# Fitting a small helical binder to a Nudix hydrolase

The surface covered by this binder ran across several strands and loops of its target, a Nudix hydrolase domain-containing protein from Actinomycetes. It included a patch of prolines and methionines, a loop bearing a phenylalanine, and scattered arginines.

The target sequence: MDATMRVAGTAVVLRDGADGLEVLLLRRPATGSFPGAWVFPGGRVDPDDEREGGGEEGAALRAAVRETREEAGIGIRDLVTLSRWVPPAETPVRFRTWFFLARESGERLRPNPGEIEEAVWMTPARAFERHATGELTLFPPTWVTLHALREHPTVNDAWAAVSAVARYETRMQRLERGMRALWAGDEEHPDEPGAPGARHRLTMSDLPWVYERD

The starting design, a 92-residue minibinder: MDEEEEREEENERLLEALRKILKERGVDEETIEKIIKKIKKLIKKHGISFIELMLTIMFQGGFPVFPEDDPEYKYIPYILMSLIPALLRLMK

Each round made one replacement in the binder, always on the best design so far. All structures and outcomes were computed predictions, and none was measured.

## Around the rim of the interface

The first round put valine in place of Gly62, a binder loop residue with no steady target contact. Given this replacement, the variant was expected to equal the starting design in binding. The valine found no lasting partner either, which may be why it mattered little, and glycine stayed.

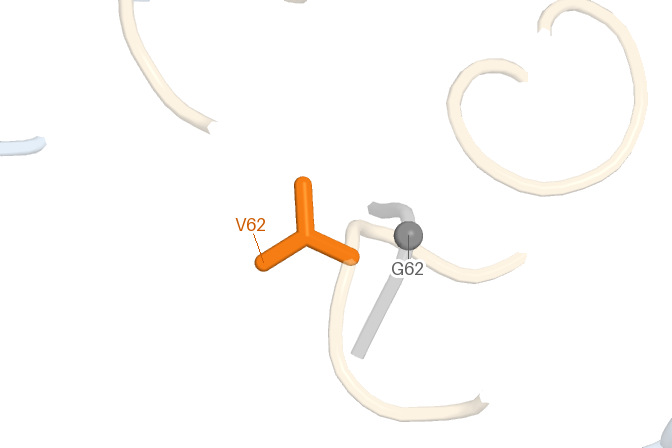
Valine in place of Gly62, with the old residue gray and the new one orange; target residues, blue in close-ups, were too distant to draw here. Throughout, dashed lines are the polar contacts of just the one model drawn; the text counts only contacts that most of the models share.

Next came leucine in place of Ile79, which lay in the binder's fourth helix against the target's Thr31 and Phe34. Predicted recognition of the target was about unchanged. Leucine reached only Phe34, but one greasy side chain apparently served as well as the other. It was not kept.

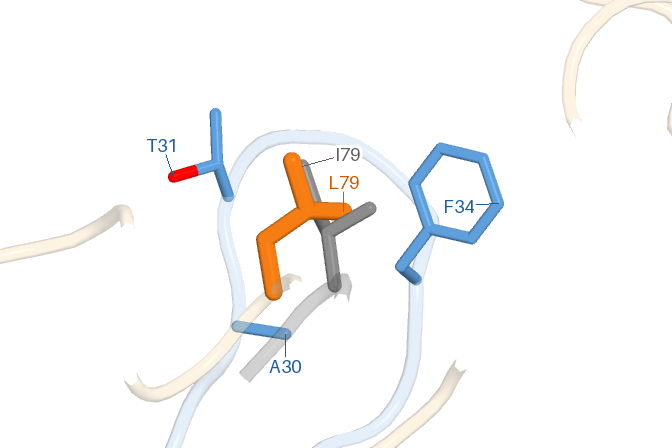
Leucine in place of Ile79, beside the target's Ala30, Thr31 and Phe34.

Farther along that helix, tryptophan went in place of Leu88, which touched the target's Met179 and shared a backbone hydrogen bond with its Gly178. The modelled interaction was essentially unaffected. The ring rested on both residues while the hydrogen bond disappeared, perhaps an even trade, and leucine remained.

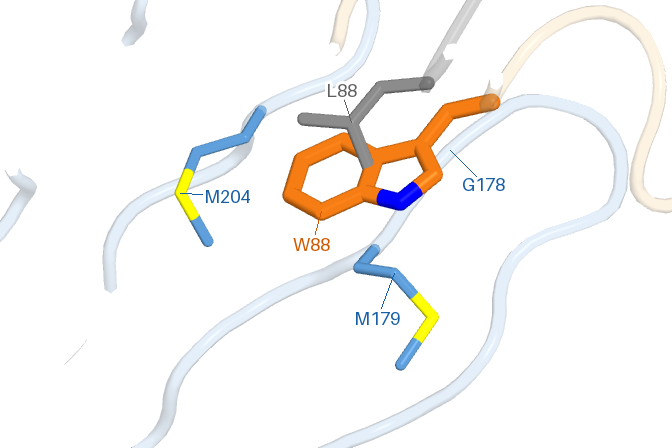
Tryptophan in place of Leu88, with the target's Gly178, Met179 and Met204.

Lysine in place of Glu68 reversed the charge of a binder loop residue that formed a salt bridge with the target's Arg44. The variant was expected to match the best design so far and was set aside. Lysine had no steady partner, so the bridge seemed dispensable, although a new one between the binder's Arg89 and the target's Asp206 may have compensated.

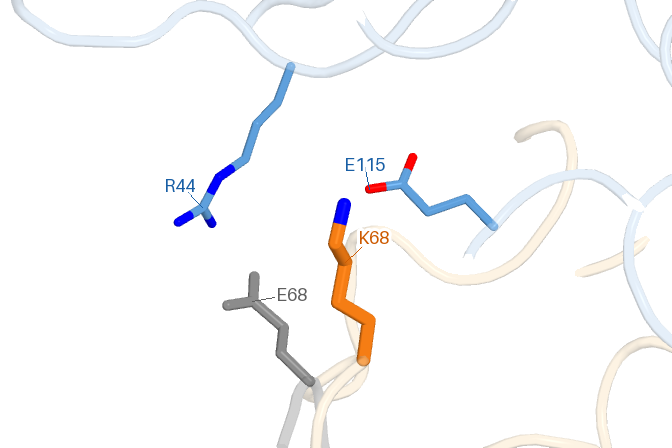
Lysine in place of Glu68, near the target's Arg44 and Glu115.

## The proline-lined pocket

Round five tried histidine in place of Phe59, whose ring reached from the binder's third helix to the target's Pro88, Pro140, Pro141, Thr170 and Met172. In this variant, predicted recognition was poorer, so phenylalanine stayed. Histidine touched the target's Pro87 and Pro88 and hydrogen-bonded to Thr170, but lost Pro140, Pro141 and Met172. A smaller, more polar ring probably suited this largely nonpolar pocket less well.

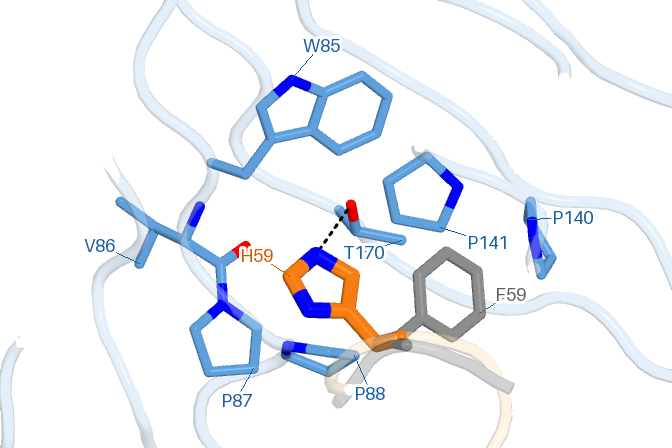
Histidine in place of Phe59, among target residues including Pro87, Pro88, Pro140, Pro141 and Thr170.

## The binder's first helix

Glutamate in place of Lys20 flipped a charge at a position with no stable target contact. The computed interaction was about the same. Glutamate also stayed clear of the target, which likely explained the result, and the replacement was dropped.

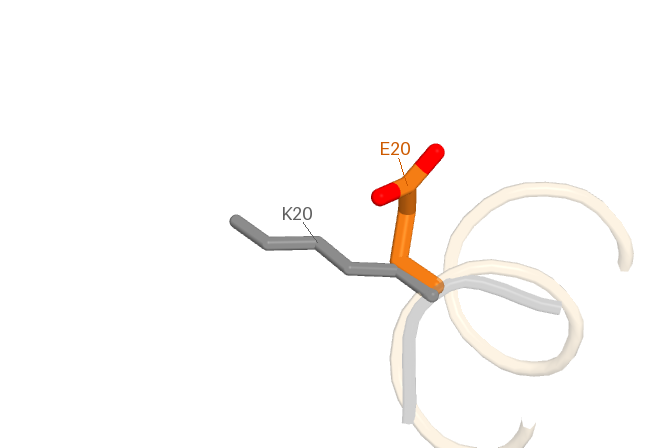
Glutamate in place of Lys20, with no target residue near enough to draw.

Aspartate in place of Glu10 shortened a side chain that formed a salt bridge with the target's Arg174. Given the shorter acid, binding was expected to equal that of the best design so far. The bridge survived, suggesting that either length could reach, and the starting design remained in use.

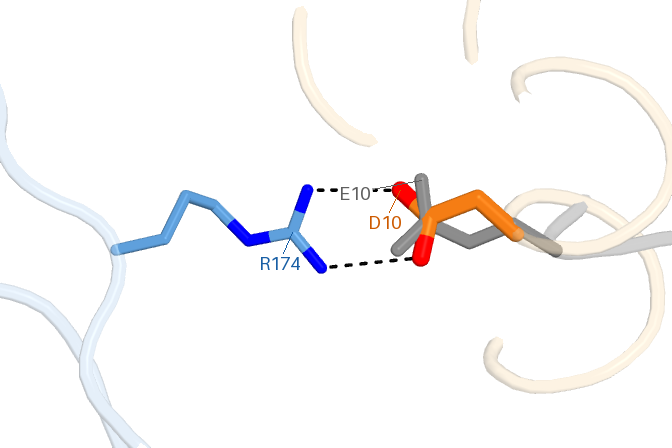
Aspartate in place of Glu10, next to the target's Arg174.

## Around the target's Thr31 and Phe34 loop

Round eight put valine in place of Leu83, a fourth-helix residue that leaned on the target's Phe34. Predicted recognition held level. Valine only grazed the ring, so close contact from this position appeared unnecessary, though the design kept its leucine.

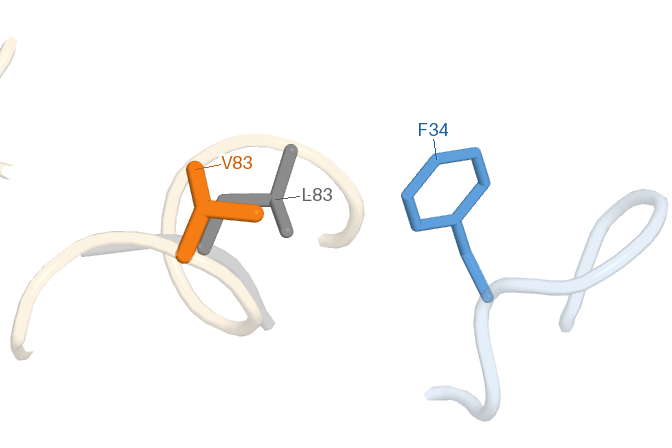
Valine in place of Leu83, beside the target's Phe34.

Threonine in place of Ile79 brought a hydroxyl group to where isoleucine had met the target's Thr31 and Phe34. Under this replacement, the modelled interaction was favoured, and the variant became the best design so far. Threonine kept both contacts and added hydrogen bonds to the side chain and backbone of Thr31. Since leucine had made no difference here, this polar pairing was the likely benefit. Contacts also shifted elsewhere, with the binder's Ile35 now meeting the target's Phe34.

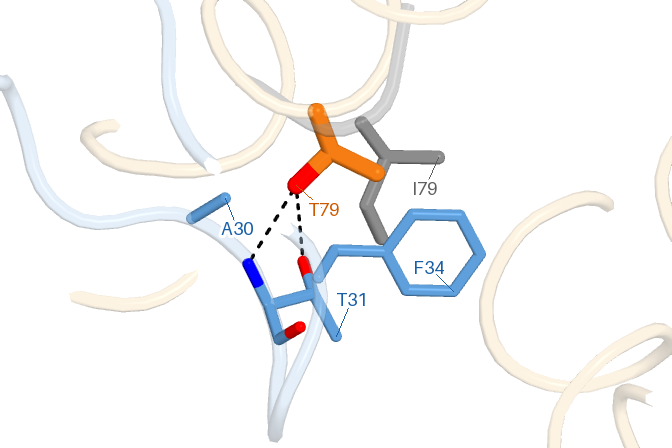
Threonine in place of Ile79, with the target's Ala30, Thr31 and Phe34.

With Thr79 carried forward in the binder, alanine went in place of Glu72, a fourth-helix residue without a steady target partner. The variant was expected to fall short of the best design so far in binding, and was discarded. Alanine made no contact either. The binder's Ile35 lost the target's Phe34, and the binder's Lys92 lost a backbone hydrogen bond to the target's Arg174, but nothing at position 72 itself explained the decline.

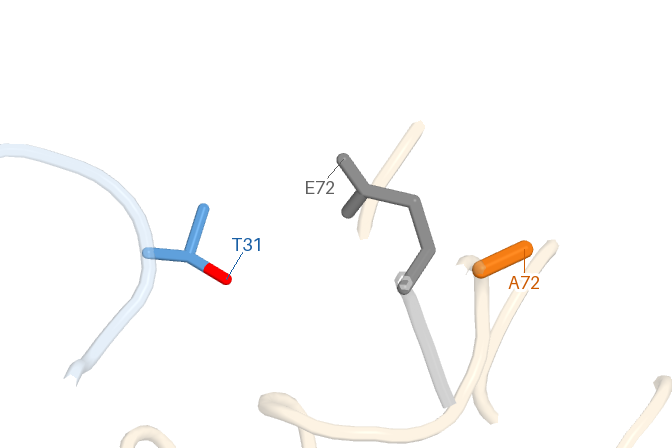
Alanine in place of Glu72, shown with the target's Thr31.

Tryptophan in place of Ile35 enlarged a second-helix residue that rested against the target's Phe34. Predicted recognition was on a par with the best design so far, so isoleucine stayed. The ring reached both Phe34 and Thr31 of the target, while the binder's Thr79 lost its packing against Thr31, possibly cancelling any gain.

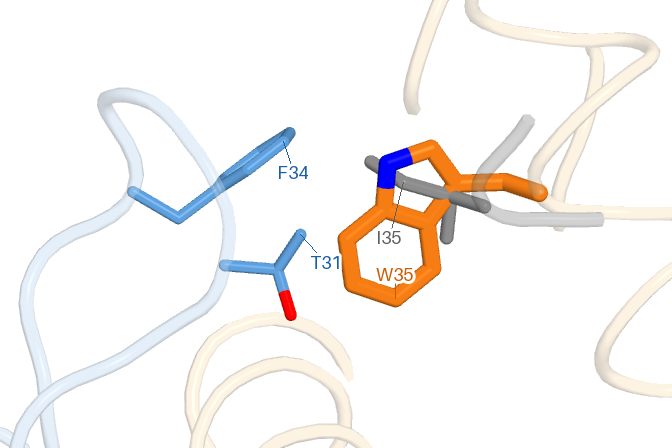
Tryptophan in place of Ile35, by the target's Thr31 and Phe34.

## The pocket and its surroundings

Histidine in place of Phe59 was then tried on the Thr79 binder, where the phenylalanine touched the target's Trp85 and Ala181 as well as its earlier partners. The computed interaction was strongly disfavoured, and the variant was rejected. Histidine met the target's Pro87, Pro88, Thr170 and Met172 but gave up Trp85, Pro140, Pro141 and Ala181. Lost nonpolar contact was again the probable cause.

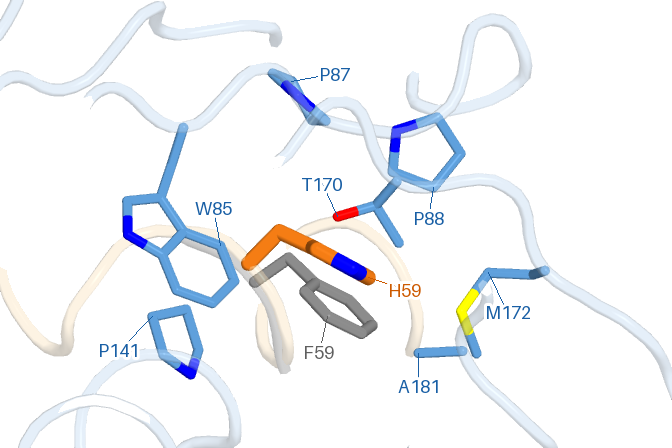
Histidine in place of Phe59, amid target residues including Trp85, Pro88, Thr170, Met172 and Ala181.

Proline in place of Phe63 altered a binder loop residue that lay against the target's Ala8, Gly43 and Phe95. The variant was expected to bind less well than the best design so far and was not adopted. Proline merely brushed the target's Arg44, and the binder's neighbouring Gly62 lost its backbone hydrogen bond to the target's Arg28. Both the missing aromatic ring and proline's constrained backbone could have contributed.

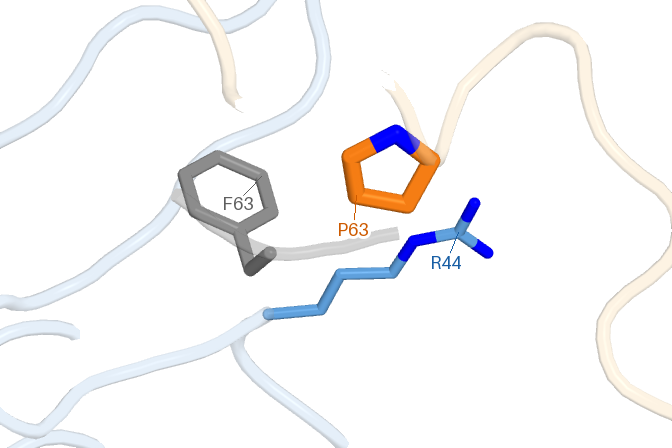
Proline in place of Phe63, near the target's Arg44, with the old binder laid onto the new pose.

Glycine in place of Met81 removed a fourth-helix side chain that touched the target's Ala37, Thr137 and Phe139. In this variant, predicted recognition improved, making it the best design so far. Glycine only skimmed Thr137 and Phe139, and no new contacts appeared, so the contacts did not account for the gain. Relief of crowding was one possibility.

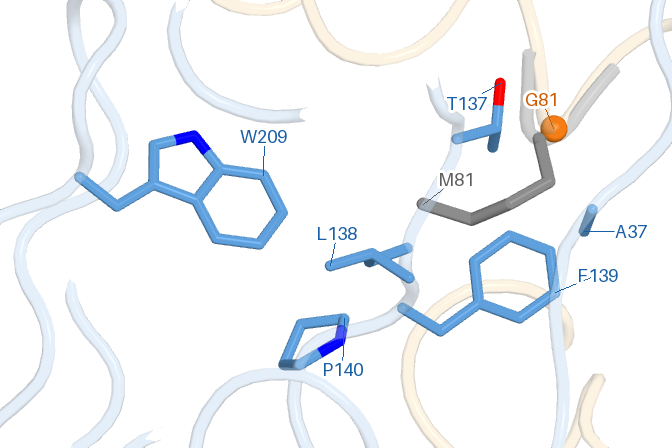
Glycine in place of Met81, facing target residues including Ala37, Thr137 and Phe139.

On the binder carrying Thr79 and Gly81, tryptophan went in place of Phe59, which still sat among the pocket's prolines and their neighbours. The modelled interaction was essentially unaffected, and phenylalanine was retained. Tryptophan kept all the old partners and added the target's Pro87 and Trp183. Together with the histidine results, this suggested that the pocket preferred a large hydrophobic ring and that phenylalanine was already enough.

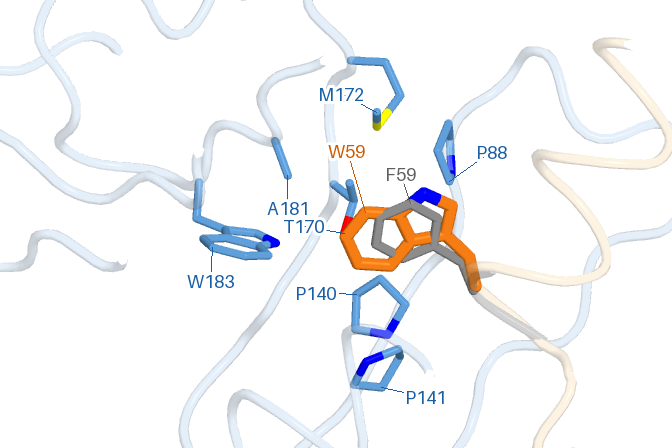
Tryptophan in place of Phe59, with target residues including Pro88, Pro140, Pro141, Met172 and Trp183.

## The interface as a whole

The best design overall carried threonine in place of Ile79 and glycine in place of Met81, and was predicted to bind far better than the starting design.

Its sequence: MDEEEEREEENERLLEALRKILKERGVDEETIEKIIKKIKKLIKKHGISFIELMLTIMFQGGFPVFPEDDPEYKYIPYTLGSLIPALLRLMK

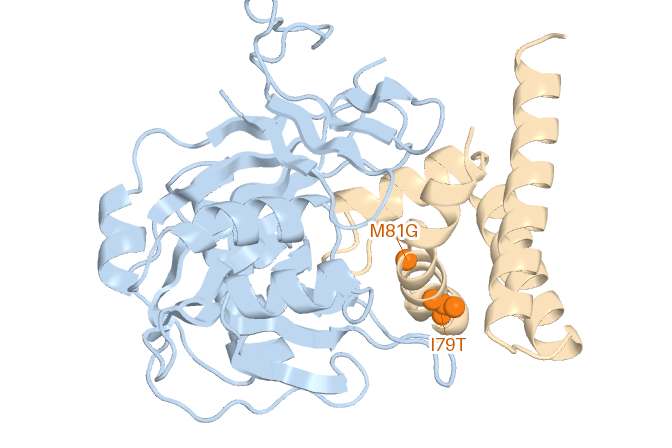
The final complex, with the target pale blue, the binder pale orange and the replacements at positions 79 and 81 as orange spheres.

The predictions favoured a large hydrophobic aromatic, phenylalanine or tryptophan, at binder position 59 in the proline-lined pocket. They also favoured phenylalanine at position 63, against the target's Ala8, Gly43 and Phe95. On the fourth helix, they preferred threonine at 79, able both to touch the target's Phe34 and to hydrogen-bond with its Thr31, and glycine over methionine at 81.

The replacements tried at binder positions 10, 20, 35, 62, 68, 83 and 88 made little predicted difference, even when a salt bridge was lost or a bigger ring added. The choices to avoid, by these predictions, were histidine at 59, proline at 63 and alanine at 72, even though that glutamate had no steady contact with the target.